Scientist: The target is a bacterial DUF3303 domain-containing protein: MRFITTFKKTKECSFGSWLKLVDDLKPHMQKNGLKLIVATETEDGTRIYDIAEAETMEGITAFMSDPEVIRMRQEAGVDTDSQEVVSAVSEYHIFQN

The starting design is an 84-residue minibinder: SGEERNRRRRFRFIARAGRAILDDAESLMRRLKGVTDPLREAHRRFSEALREFEADPNDARLKVLEATFGVLVKELDEIKARNA

Where does it sit?

Colleague: Its first and third helices meet a site that combines target helices, including M57, T61, M64 and D81, with strands carrying F3, E84 and V85. All structures and binding outcomes here are computed, and none has been measured.

Scientist: Binder F13 lies against target I60, M64 and Q83 through V85. Any binding benefit from F13Y?

Colleague: None, it's a predicted liability. No reliable pose emerges, but the added hydroxyl may be costly to bury in this partly hydrophobic patch.

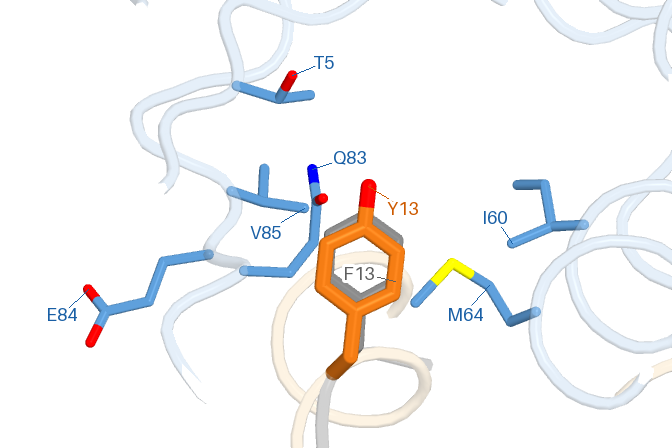
F13Y is shown near target I60, M64 and V85, with the old side chain gray, the new orange and target residues blue. The close-ups each come from a single predicted structure, whose polar contacts are dashed; the text follows the consensus of the predictions, so the two can differ.

Scientist: Binder R12 forms a salt bridge with target E84, I14 touches M57, I60 and T61, and A20 touches A88. What happens with R12A+I14T+A20L?

Colleague: Binding probably deteriorates, and the pose is uncertain. Losing charge or hydrophobic surface could matter, but the substitutions can't be separated here.

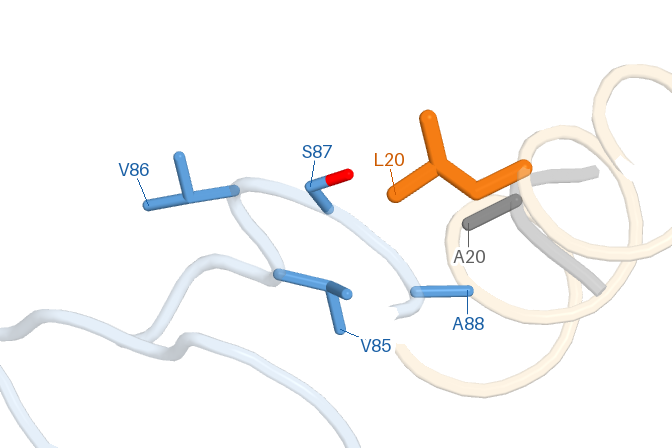
A20L is shown beside target V85 through A88.

Scientist: Binder R16 pairs with target E84 and rests on V85. Is binding better or worse after R16Q?

Colleague: Far better, by prediction, so this becomes the current lead. Glutamine touches both residues and hydrogen-bonds to the V85 backbone, which may anchor the helix to the strand. Binder R5 also gains a salt bridge to target D81, while R12 loses its bridge to E84.

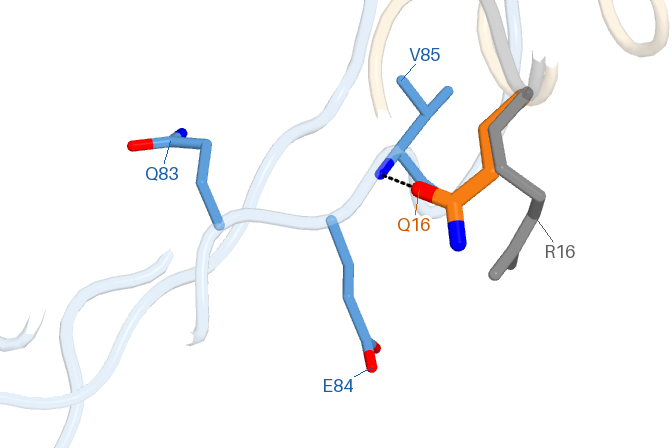
R16Q is shown beside target Q83, E84 and V85.

Scientist: Would you expect Q16I, replacing that backbone-bonded glutamine, to loosen the binder's hold?

Colleague: Yes, the modelled hold loosens greatly, with no dependable pose. Isoleucine's side chain cannot form that hydrogen bond, a likely cause.

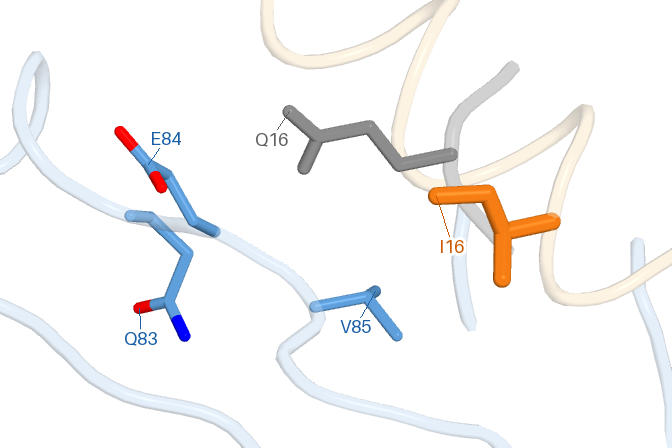
Q16I is shown beside target Q83, E84 and V85.

Scientist: Binder L62 grazes target T61 and L65 touches M57. E66 contacts M57 and the like-charged E58, and hydrogen-bonds to T61. Is L62D+L65V+E66Q a stronger or weaker candidate?

Colleague: Much weaker, the prediction suggests. D62 and V65 make no steady contact, and Q66 keeps the packing without the hydrogen bond. Those losses may outweigh any relief from charge repulsion.

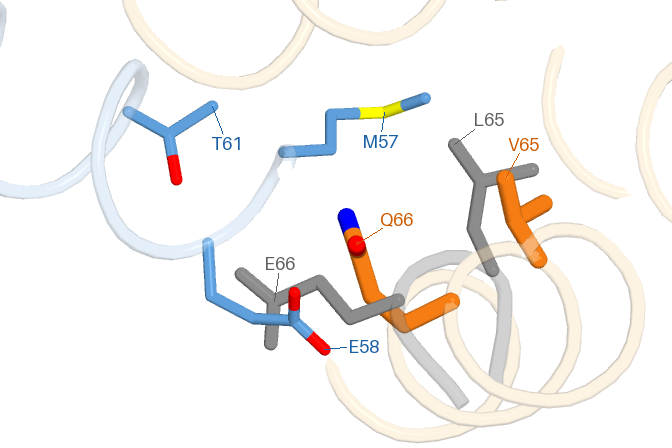
E66Q and L65V are shown near target M57, E58 and T61.

Scientist: Back to binder Q16, on target E84 and V85. Does Q16V bring stronger binding than the current lead?

Colleague: No, predicted binding weakens sharply, and placement is unreliable. Like isoleucine, valine lacks a polar group and branches near the backbone, which may also unsettle the helix.

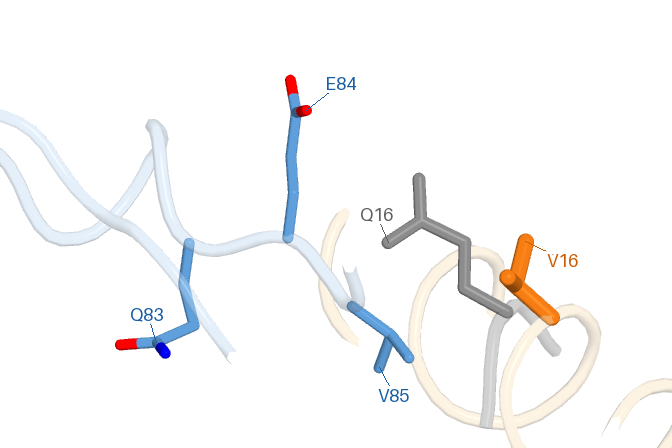
Q16V is shown beside target Q83, E84 and V85.

Scientist: Binder E66 bonds to target T61 but sits near the negative E58. Any benefit from E66R?

Colleague: None, it's a large predicted liability. Opposite charges look attractive, yet no trustworthy pose results. Glutamate's fit against T61 may matter more.

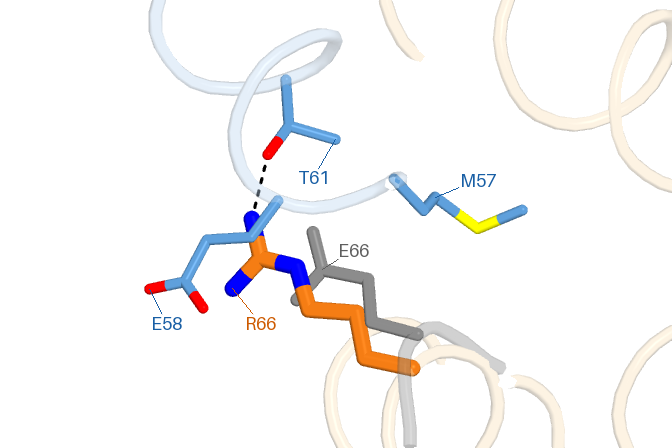
E66R is shown near target M57, E58 and T61.

Scientist: Binder F69 covers target M1 and M57. What happens with F69W?

Colleague: Binding probably stays level. Tryptophan also reaches target F3, apparently to little advantage, so the current lead stands.

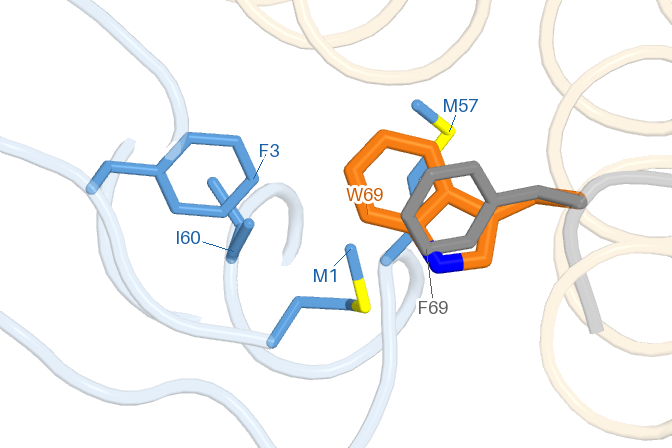
F69W is shown near target M1, F3 and M57.

Scientist: Binder R10 touches target T61, M64 and S65, F13 spans helix and strand residues, and E66 bonds to T61. Better or worse after R10Y+F13I+E66K?

Colleague: Far worse, as computed. Without a credible pose the cause is unclear, though losing the ring at 13 and the bond at 66 could both contribute.

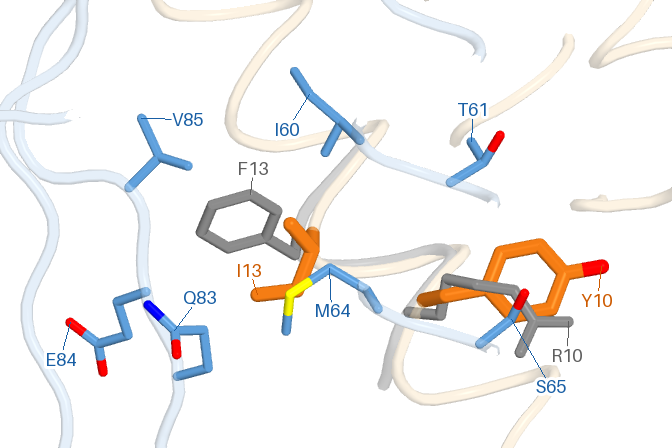
F13I and R10Y are shown near target T61, M64 and V85.

Scientist: Would R10V alone, shortening that side chain on target T61, M64 and S65, loosen the hold?

Colleague: No, the predicted hold tightens greatly, and R10V joins R16Q in the current lead. Valine retains T61 and M64, perhaps covering them without the cost of confining a long, charged side chain.

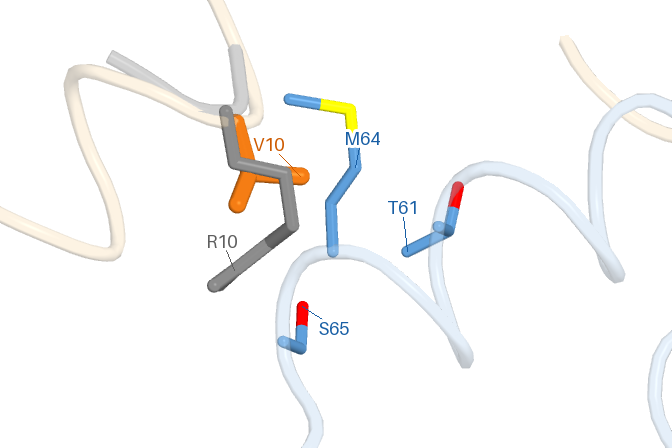
R10V is shown near target T61, M64 and S65.

Scientist: Binder R9 touches target T80 and D81 and bonds to the M64 backbone, close to the positive R73. V10 meets T61 and M64, and F69 meets M1 and M57. Is R9N+V10L+F69A a stronger or weaker candidate?

Colleague: Stronger, it seems from the prediction, and all three carry forward. N9 hydrogen-bonds to target D81, L10 touches T61, and A69 still touches M57. Removing repulsion from R73 may help, but this round isolates no substitution.

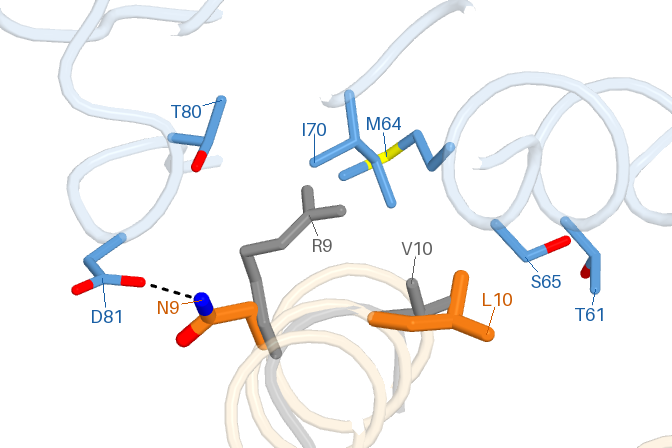
R9N and V10L are shown near target T61, M64 and D81.

Scientist: Binder L62 skims target T61, L65 meets M57, and E66 bonds to T61. Does L62H+L65I+E66F strengthen binding over the current lead?

Colleague: No, modelled binding weakens greatly. H62 now bonds to T61, I65 keeps M57, and F66 contacts M57, E58 and T61. Those contacts don't explain the drop, though glutamate is again missing.

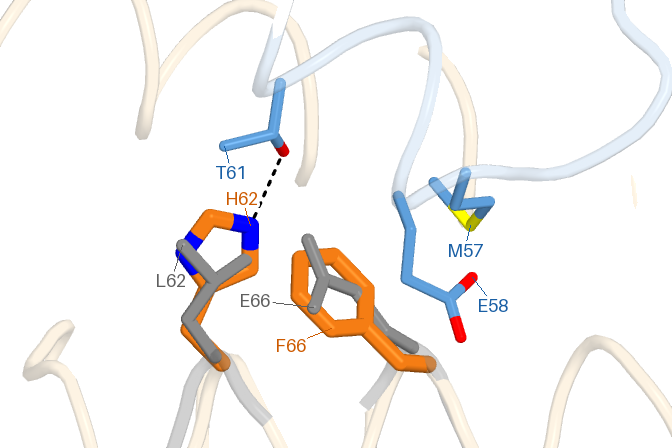
E66F and L62H are shown near target M57, E58 and T61.

Scientist: Any benefit from E66Y alone, replacing that same partner of target T61?

Colleague: None, it's a major predicted liability, although tyrosine keeps the packing and a bond to T61. So that bond alone seems insufficient. The ring may shift the binder, whose N6 and I14 lose target I70 and M57, respectively.

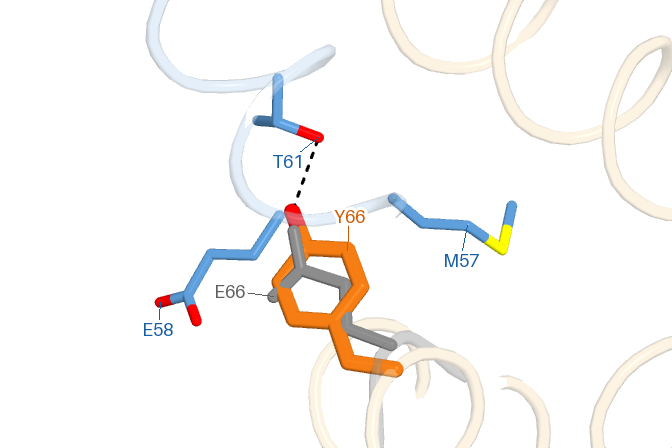
E66Y is shown near target M57, E58 and T61.

Scientist: Binder N9 bonds to target D81, F13 reaches from T5 and V85 across to I60, and L65 touches M57. What happens with N9D+F13L+L65Q?

Colleague: Binding probably deteriorates badly. D9 puts a negative charge beside D81, L13 loses T5, I60 and V85, and Q65 only brushes M57. Repulsion and thinner packing plausibly combine.

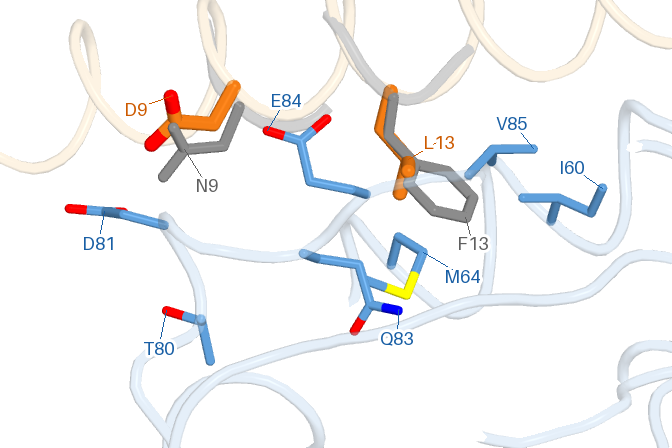
F13L and N9D are shown near target I60, D81 and V85.

Scientist: And enlarging binder F13, on target T5, I60, M64 and Q83 through V85? Better or worse after F13W?

Colleague: Neither, predicted binding is similar, so F13 stays. Tryptophan trades target T5 for F3 and keeps the rest, suggesting that size alone wasn't tyrosine's problem.

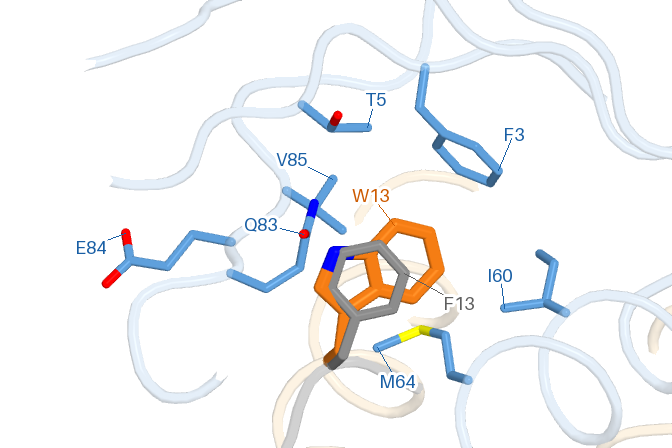
F13W is shown near target F3, T5, I60 and M64.

Scientist: Binder A20 touches target F3 and A88. Would A20L alone loosen the hold?

Colleague: No, the expected hold is unchanged, and alanine stays. Leucine keeps F3 and exchanges A88 for V85 and S87. This hints that R12A or I14T caused the earlier setback, though the background differed.

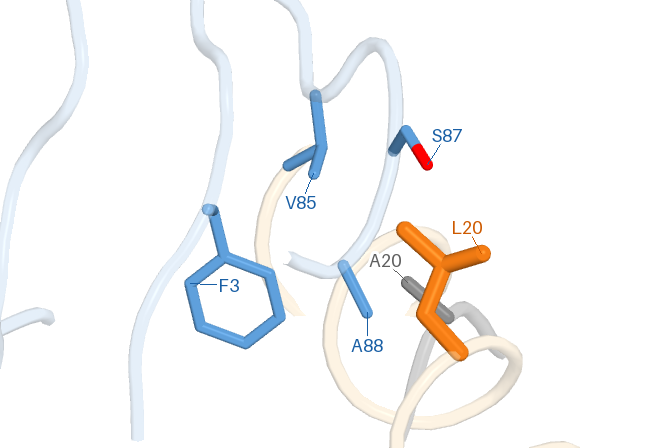
A20L is shown near target F3, V85, S87 and A88.

Scientist: Binder R5 has a salt bridge to target D81. Is R5H a stronger or weaker candidate?

Colleague: Neither, it's modelled as equivalent and isn't kept. Histidine hydrogen-bonds to D81, perhaps compensating for the bridge, while binder N9 moves its bond to the target's T80 backbone.

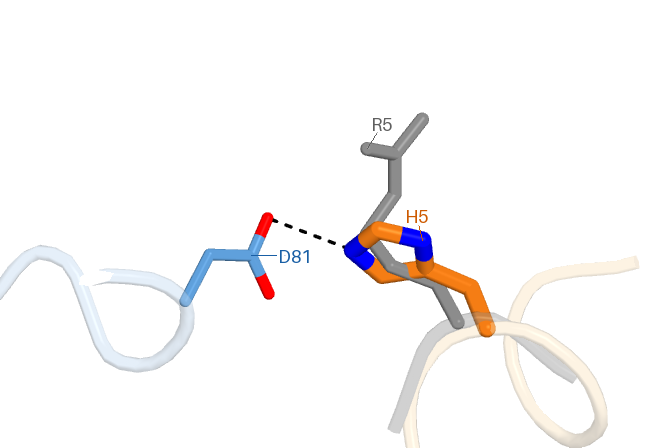
R5H is shown beside target D81.

Scientist: Binder R12 bonds to the target backbone at D81 and Q83, I21 touches M1 and F3, and L65 touches M57. Does R12N+I21W+L65F bring stronger binding?

Colleague: No, predicted binding weakens severely. N12 has no stable contact, while W21 and F65 keep their partners. The lost backbone bonds or the added bulk could be responsible.

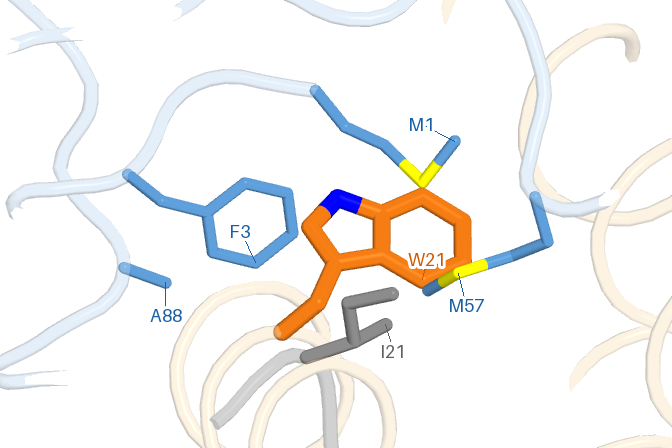
I21W is shown near target M1, F3, M57 and A88.

Scientist: Which design ranks best overall?

Colleague: The one carrying R9N+R10L+R16Q+F69A, predicted to bind far better than the start, with a confidently modelled interface: SGEERNRRNLFRFIAQAGRAILDDAESLMRRLKGVTDPLREAHRRFSEALREFEADPNDARLKVLEATAGVLVKELDEIKARNA

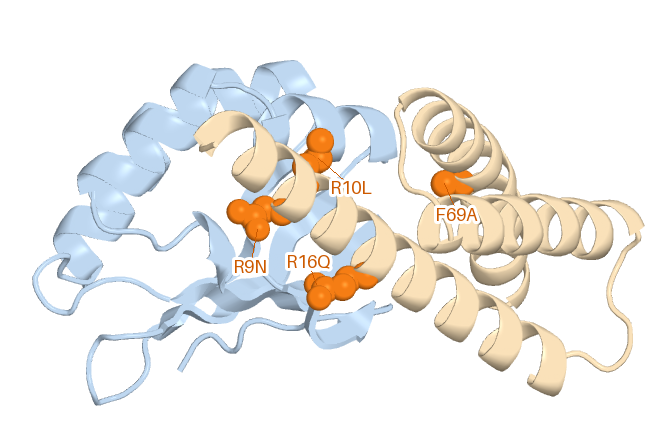
The final complex shows the target in pale blue and the binder in pale orange, with changed side chains as orange spheres.

Scientist: So what does this target want from a binder?

Colleague: The predictions favor a hydrophobic center with well-placed polar side chains around it. On the binder's first helix, that means phenylalanine or tryptophan at 13, with I14 and I21 covering neighboring hydrophobic residues. They favor glutamine at 16 for the target's V85 backbone, and valine or leucine at 10 against T61. Binder R5, N9 and R12 supply polar contacts around target D81.

On the third helix, they favor keeping L65 against target M57, and E66 despite nearby E58, since every variant replacing that glutamate fares far worse. Extra bulk at binder 20 or 69 brings no predicted gain. Avoid tyrosine at 13, valine or isoleucine at 16, and arginine or tyrosine at 66. Smaller residues at 13 and an acid at 9 also look unfavorable, though that evidence comes only from combined substitutions.